Engineer: The target is bacterial large ribosomal subunit protein bL21: MYAVIQDRGKQYVVKPGDRLRVDLLPAEAGSEVVFDRVLLTGGDAGIAVGRPVVDGVSVRAKVVAERKEAKIIVFKKKRRKRMRRKQGHRQRMTEVEVVSIG

The starting minibinder is: GDEDRQMARNQLEGSREFYEDTKKQLPNVSKEFIRRSERLLKKMEKAVNAEVLTDEDMSKVYYNAMRFRNLVIREFAAADGEEPPDLEYDDQ

Backbone model:
């Protein structure tokens, strides 16, 4: 069984056991978090598509750690001296491990 | 690192599984859906398999995965005889 979750504007395909990094959560390592915006589920029972979410389904995950990642480079349509400045802010992320879908 | 590549691979593999299940569940998918889906999955695969996985490659994986899922949502709406939902671009 797998699901597509939406968390704060970003989407992820997840299965139990997967690791993923999401935008920082106010949760400590070892705690459980729940993603309740499930857009799609799939598996042997077939695909269920949300309108906009699949009712009665959530994804439970365990917080592994806080991580720092390089910021995604955002291209500006105008070339200026300012735009060539370092965009080195590292995004604080929460790494989680998916426990269950249901 | 190796963890980043595995996370990106999980997105690609999950998207591939989702694609195959969609085709099984919607046997009359359009040729456009197939062509566009395979193109997006190929872009993800190329990024996942880059010799050096950059932040840009990671962004391509997640961005193209989202575009693929929007195609699936539209295809299910069409199969139900509904208008495609107005799916917002993730960043305009």
């Amino acid at each position: 069984m797998y699901a597509v979750i939406q968390d704060r504007g970003k989407q992820y395909v997840v299965k139990p056991g997967d690791r993923l990094r999401v935008d920082l959560l106010p949760a400590e390592a070892g705690s459980e978090v729940v993603f309740d915006r499930v857009l799609l589920t799939g598996g042997d029972a077939g695909i269920a598509v949300g309108r906009p979410v699949v009712d009665g389904v959530s994804v439970r995950a365990k917080v592994v750690a806080e991580r720092k990642e390089a910021k995604i480079i955002v291209f500006k349509k105008k070339r200026r001296k300012r735009m060539r400045r370092k965009q080195g802010h590292r995004q604080r992320m929460t790494e989680v491990e998916v426990v269950s879908i249901g | 690192g190796d963890e980043d590549r595995q996370m990106a691979r999980n997105q690609l593999e999950g998207s591939r599984e989702f694609y195959e299940d969609t085709k099984k569940q919607l046997p009359n998918v359009s040729k456009e859906f197939i062509r566009r889906s395979e193109r997006l999955l190929k872009k993800m695969e190329k990024a996942v398999n880059a010799e050096v996985l950059t932040d840009e490659d990671m962004s391509k994986v997640y961005y193209n995965a989202m575009r693929f899922r929007n195609l699936v949502i539209r295809e299910f709406a069409a199969a139900d005889g509904e208008e495609p939902p107005d799916l917002e671009y993730d960043d305009q």

Analyst: All structures and binding outcomes here are computed, not measured.

Engineer: What do Q11R and E17Y do in the binder's first helix?

Analyst: Predicted binding is far weaker. In the starting design, our reference, binder Gln11 hydrogen-bonds to the backbone of target Val13, while binder Glu17 lies against target Tyr2 and forms a salt bridge with Lys15. Tyrosine lacks that charge, but the mutant has no reliable placement, so the cause is uncertain.

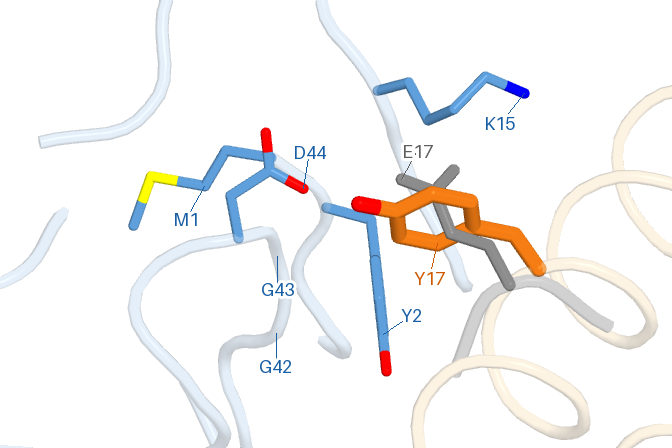
E17Y near target Tyr2 and Lys15, with old side chains gray, new ones orange and target residues blue. Here and below, any dashes link polar atoms that lie close in one sampled model; only those that persist from model to model count as bonds in the text.

Engineer: And Q11N and E17K, with D55N in the third helix?

Analyst: Predicted affinity is much lower, and the binding position is unresolved. Asparagine shortens the reach toward the target's Val13 backbone, and lysine could repel target Lys15. Binder Asp55 only grazes target Ala70 and Lys71 in the reference. No single mutation can be blamed.

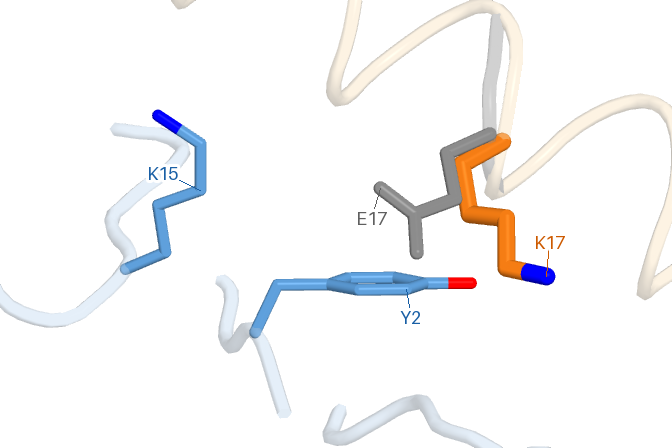
E17K beside target Tyr2 and Lys15.

Engineer: How about E3L, D4E and Q25L, all in the first helix?

Analyst: This mutant comes out behind in the prediction. Binder Leu3 touches target Arg19 but gives up a salt bridge to Arg21, which binder Glu4 still makes. Binder Leu25 rests against target Gly46 and Ile47 without glutamine's hydrogen bond to the Ile47 backbone. The lost polar contacts may contribute.

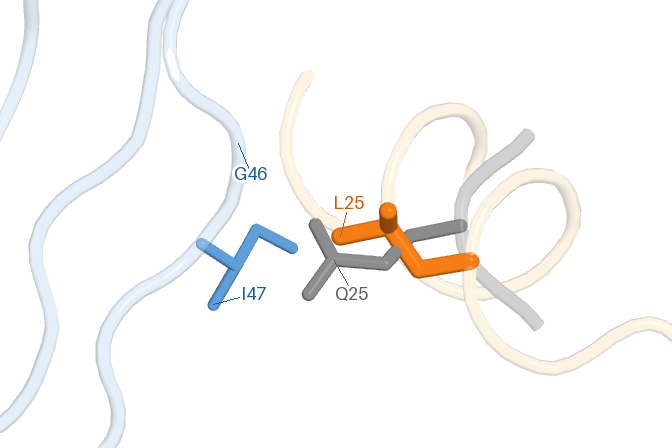
Q25L beside target Gly46 and Ile47.

Engineer: What about I73V in the third helix and E88P in the tail?

Analyst: The modelled interface improves, and this becomes the reference. Binder residue 73 only brushes target Leu40 and Val49, before and after. Binder Pro88 grazes target Gln11, where glutamate has no steady contact. Proline might stiffen the tail, but the contacts explain little.

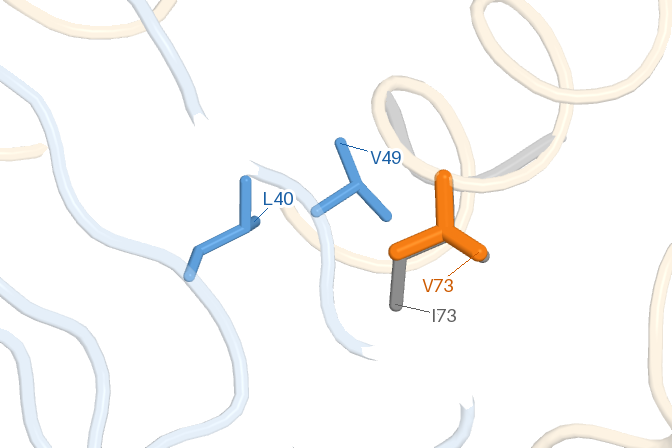
I73V near target Leu40 and Val49.

Engineer: And Y63W, in the third helix?

Analyst: It is predicted to be neutral, so the reference stays. Neither aromatic side chain makes lasting contact with the target, so the larger ring apparently adds nothing.

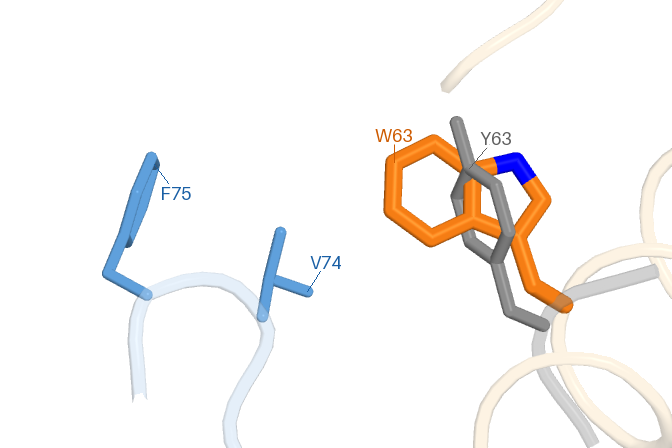
Y63W with target Val74 and Phe75.

Engineer: What happens with F18V and D21F in the first helix, plus M66S in the third?

Analyst: The modelled interface deteriorates sharply, leaving no trustworthy placement. In the reference, binder Phe18 covers target Tyr2, Ala3, Val4, Val13 and Leu40. Binder Asp21 hydrogen-bonds to target Tyr2 and touches Ile47, and binder Met66 meets target Gln11. Shrinking two hydrophobic side chains while removing a hydrogen bond may cost too much.

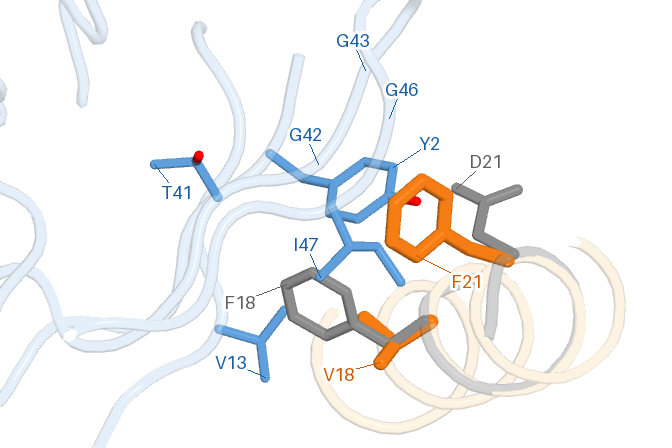
F18V and D21F overlaid on the reference pose, near target Tyr2, Val13 and Ile47.

Engineer: And D4W and M7I in the first helix, with F76M in the third?

Analyst: Predicted binding is far weaker, with no dependable pose. Tryptophan cannot replace binder Asp4's salt bridge to target Arg21. Branched isoleucine may fit poorly where binder Met7 lies along target Arg19, Leu20, Arg21 and Glu95. Binder Phe76's ring also disappears from target Ile47 and Val49. These effects cannot be separated.

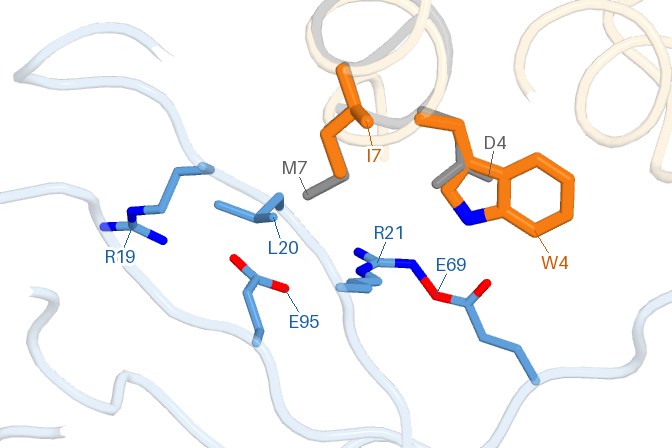
D4W and M7I overlaid on the reference pose, near target Arg19, Leu20, Arg21 and Glu95.

Engineer: What does E82G do, in the binder's tail?

Analyst: Predicted affinity is about the same, and the reference is kept. Glycine loses the salt bridge to target Arg51 and makes no steady contact, so that charge pair looks dispensable.

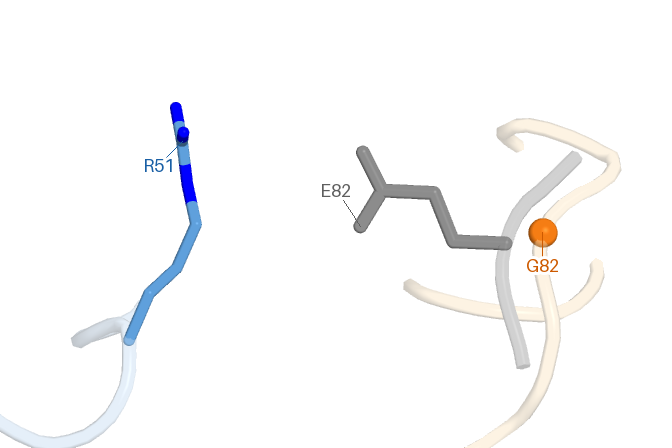
E82G beside target Arg51.

Engineer: And R69W, in the third helix?

Analyst: The prediction is essentially level, so it is not carried forward. Binder Arg69 touches target Val4, Gln11, Leu39 and Leu40 and hydrogen-bonds to that glutamine. Tryptophan loses the bond and trades target Leu39 for Val13, while binder Phe18 gains target Thr41. This largely nonpolar patch seems not to need a positive charge.

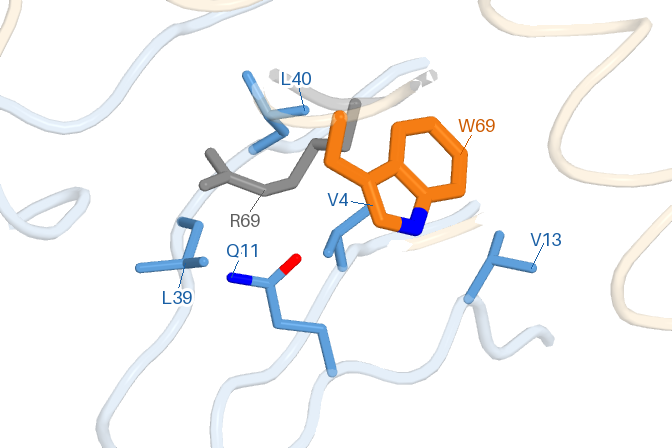
R69W among target Val4, Gln11, Val13, Leu39 and Leu40.

Engineer: What about D4A alone?

Analyst: It is predicted to be strongly deleterious, and the binder has no convincing placement. Alanine removes the salt bridge to target Arg21. As the only mutation, it suggests that this acid is an anchor, although aspartate could also stabilize the start of the helix.

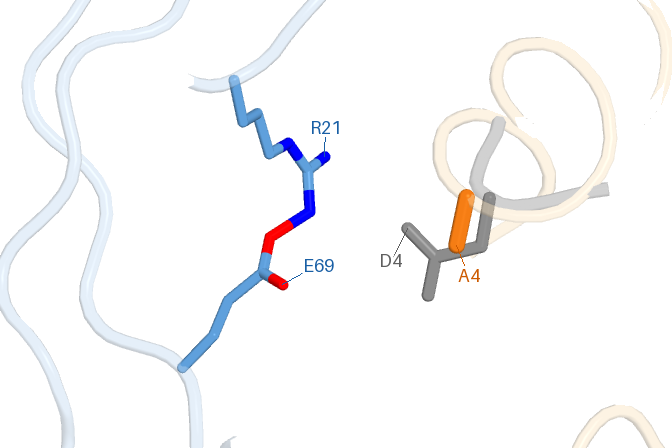
D4A overlaid on the reference pose, near target Arg21 and Glu69.

Engineer: How do Q25E, R69L and the loop mutation L53F fare together?

Analyst: They come out ahead in the prediction and form the new reference. Binder Leu69 sits against target Val4, Gln11, Tyr12 and Val13, a plausible home for a hydrophobic side chain. Binder Glu25 only skims target Ile47, without the backbone bond, and residue 53 has no steady target contact either way.

The pose also shifts. Binder Asp55 gains a hydrogen bond to the backbone of target Ala70, and binder Tyr62 reaches target Leu20, while binder Glu3 loses its bridge to target Arg21. The credit belongs to the set.

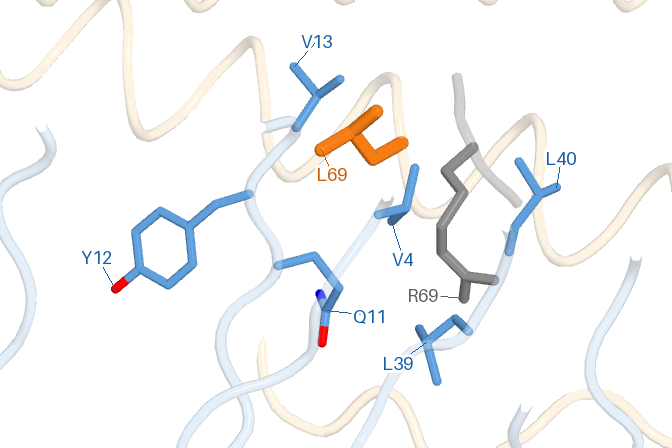
R69L among target Val4, Gln11, Tyr12, Val13, Leu39 and Leu40.

Engineer: And F18L on that background?

Analyst: Predicted binding is stronger, so Leu18 joins the reference. It keeps target Tyr2 and Leu40 but lets go of Val4 and Ile47. Binder Val73 gains target Leu39, and some tail contacts fade. Leucine may let the helices settle more comfortably, though the contacts alone do not explain the gain.

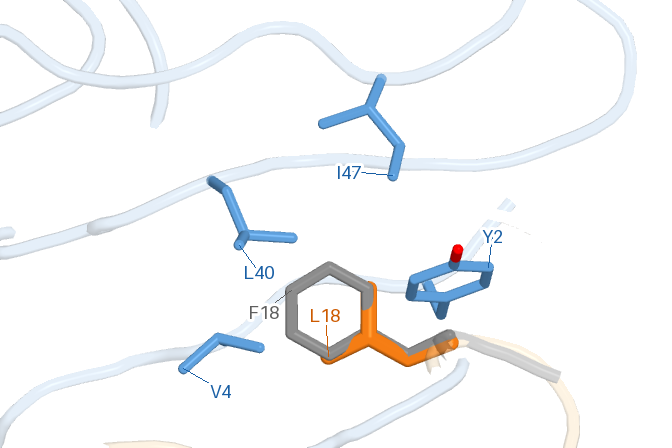
F18L among target Tyr2, Val4, Leu40 and Ile47.

Engineer: What does E25M do?

Analyst: It is predicted to be neutral and is not kept. In the current reference, binder Glu25 touches target Ile47 and hydrogen-bonds to its backbone. Methionine lies against target Gly46 and Ile47 without that bond, perhaps compensating with nonpolar contact.

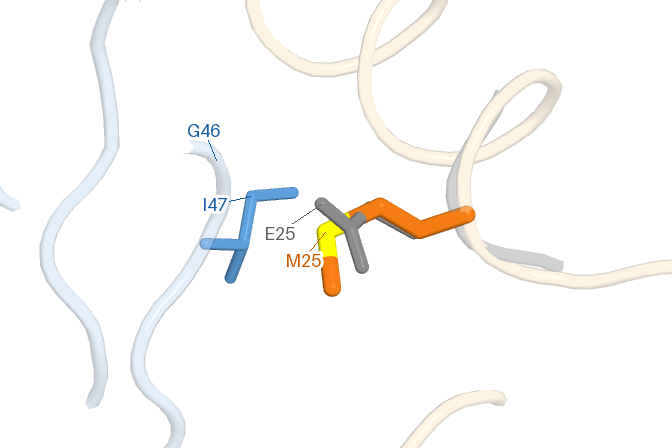
E25M beside target Gly46 and Ile47.

Engineer: And D4W and Q11Y, with E56W in the third helix?

Analyst: This mutant falls far behind in the prediction. Binder Trp4 touches target Arg21 without a salt bridge. Binder Tyr11 lies against target Tyr12 and Val13, bonding to the backbone of target Gln11 instead of Val13. Binder Trp56 gains target Phe75, but binder Asp55 and Asn70 lose hydrogen bonds, and binder Tyr62 leaves target Tyr12. Given D4A, losing the acid is a likely contributor.

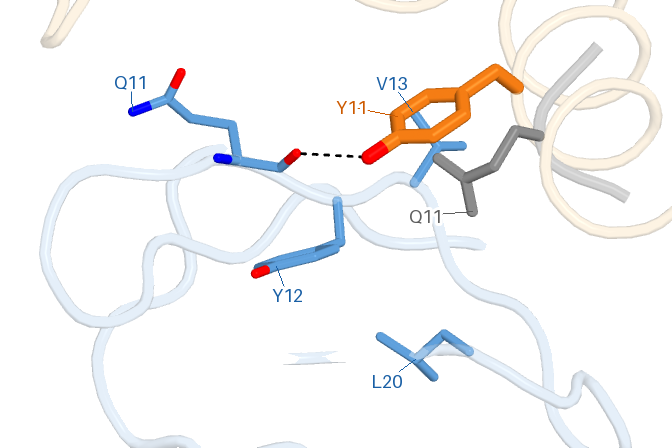
Q11Y near target Gln11, Tyr12, Val13 and Leu20.

Engineer: How about Q11E, with S59L in the third helix?

Analyst: Predicted affinity is much lower. Binder Glu11 retains the modelled bond to the backbone of target Val13, and binder Leu59 reaches target Ile73, whereas serine just grazes target Glu69. However, binder Met7 and Tyr62 both lose target Leu20, and Tyr62 also loses target Tyr12. Either a charge near the target backbone or leucine's bulk could disturb the fit.

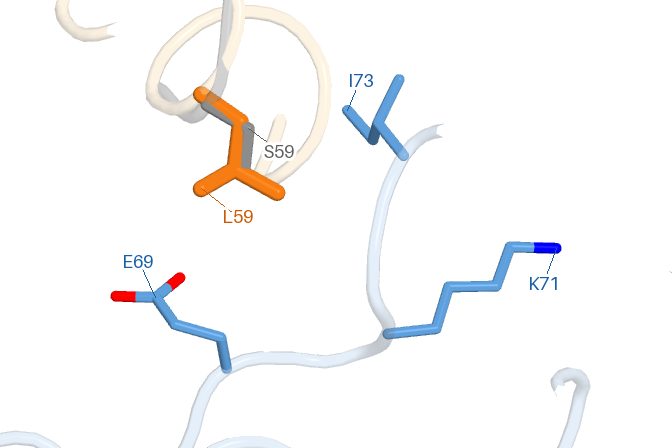
S59L near target Glu69, Lys71 and Ile73.

Engineer: And E25Q, with A79K in the third helix?

Analyst: Predicted binding is essentially unchanged, and the reference stands. Binder Gln25 makes the same contacts with target Ile47 as glutamate, and residue 79 has no steady target contact in either form. This suggests that the charge at 25 matters little to the earlier gain.

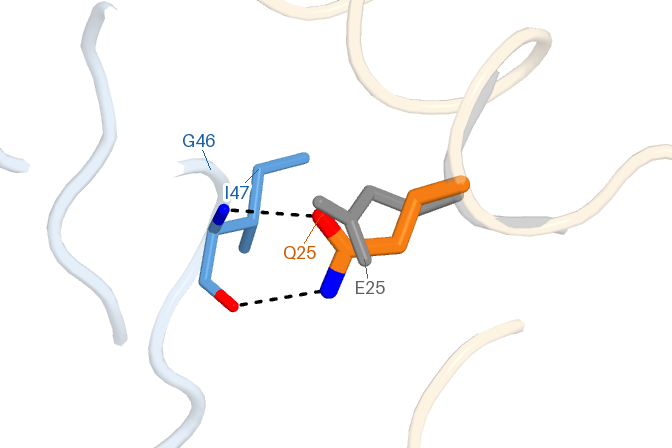
E25Q beside target Gly46 and Ile47.

Engineer: What about E17L and L18V, with L87H in the tail?

Analyst: The modelled interface deteriorates. Binder Leu17 keeps target Tyr2 but cannot pair with Lys15, and binder Val18 keeps Tyr2 but no longer reaches target Leu40. Binder His87 loses leucine's faint contact with target Gln6 and Gln11, and binder Asn70 and Asp86 lose hydrogen bonds. Valine may be too short, but it is not tested alone.

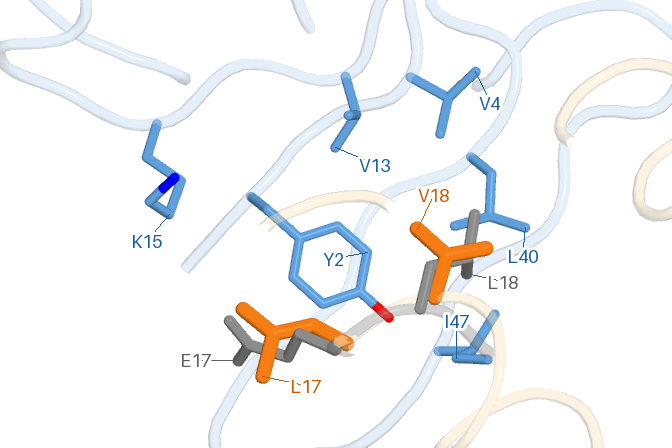
L18V and E17L near target Tyr2, Lys15 and Leu40.

Engineer: And L69N?

Analyst: It is predicted to be deleterious. Binder Asn69 keeps target Val4 and hydrogen-bonds to target Gln11, but loses Tyr12 and Val13. Binder Asn70 loses its own bond to that glutamine, and binder Tyr62 leaves target Leu20. Arginine, tryptophan and leucine all offer more nonpolar surface, which seems to matter more here than a hydrogen bond.

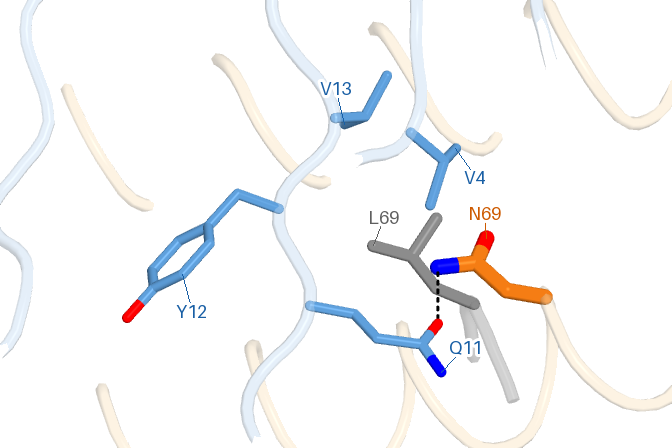
L69N among target Val4, Gln11, Tyr12 and Val13.

Engineer: Which design is best overall?

Analyst: The one carrying F18L, Q25E, L53F, R69L, I73V and E88P, whose predicted binding is far stronger than the start's, with a confidently modelled interface. Its sequence is: GDEDRQMARNQLEGSRELYEDTKKELPNVSKEFIRRSERLLKKMEKAVNAEVFTDEDMSKVYYNAMRFLNLVVREFAAADGEEPPDLPYDDQ

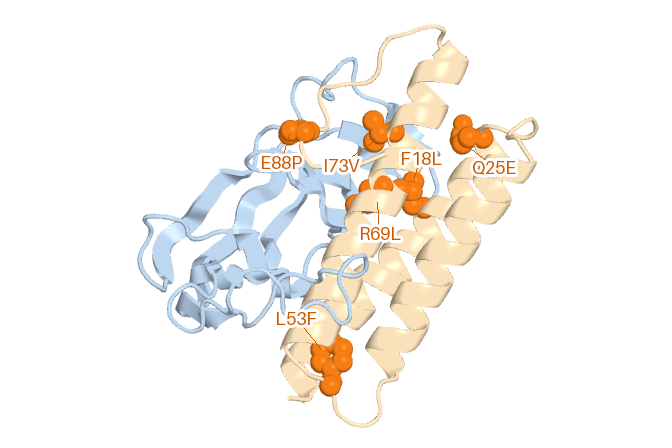
The final complex, with the target pale blue, the binder pale orange and side chains that differ from the start as orange spheres.

Engineer: So what does this target want from a binder?

Analyst: The predictions favor a hydrophobic center with polar anchors around it. Leucine at binder position 18 suits target Tyr2 and Leu40 better than phenylalanine. Position 69 does best with substantial nonpolar surface against target Val4, Tyr12 and Val13, as leucine provides. Binder Asp4, facing target Arg21, has the clearest support as an anchor.

The predictions also favor keeping binder Gln11 at the target's Val13 backbone, Glu17 by target Lys15, Asp21 by target Tyr2, and hydrophobic Met7, Met66 and Phe76, though these are changed only in combinations. Binder Tyr62, against target Tyr12 and Leu20, is never mutated, but several weaker mutants lose some of its contacts. Positions 25, 63 and 82 look tolerant.

The changes to avoid are removing the acid at 4, putting a small polar residue at 69 and, less certainly, shrinking 18 to valine or replacing Gln11. An added hydrophobic contact does not reliably improve the prediction when established contacts are lost with it.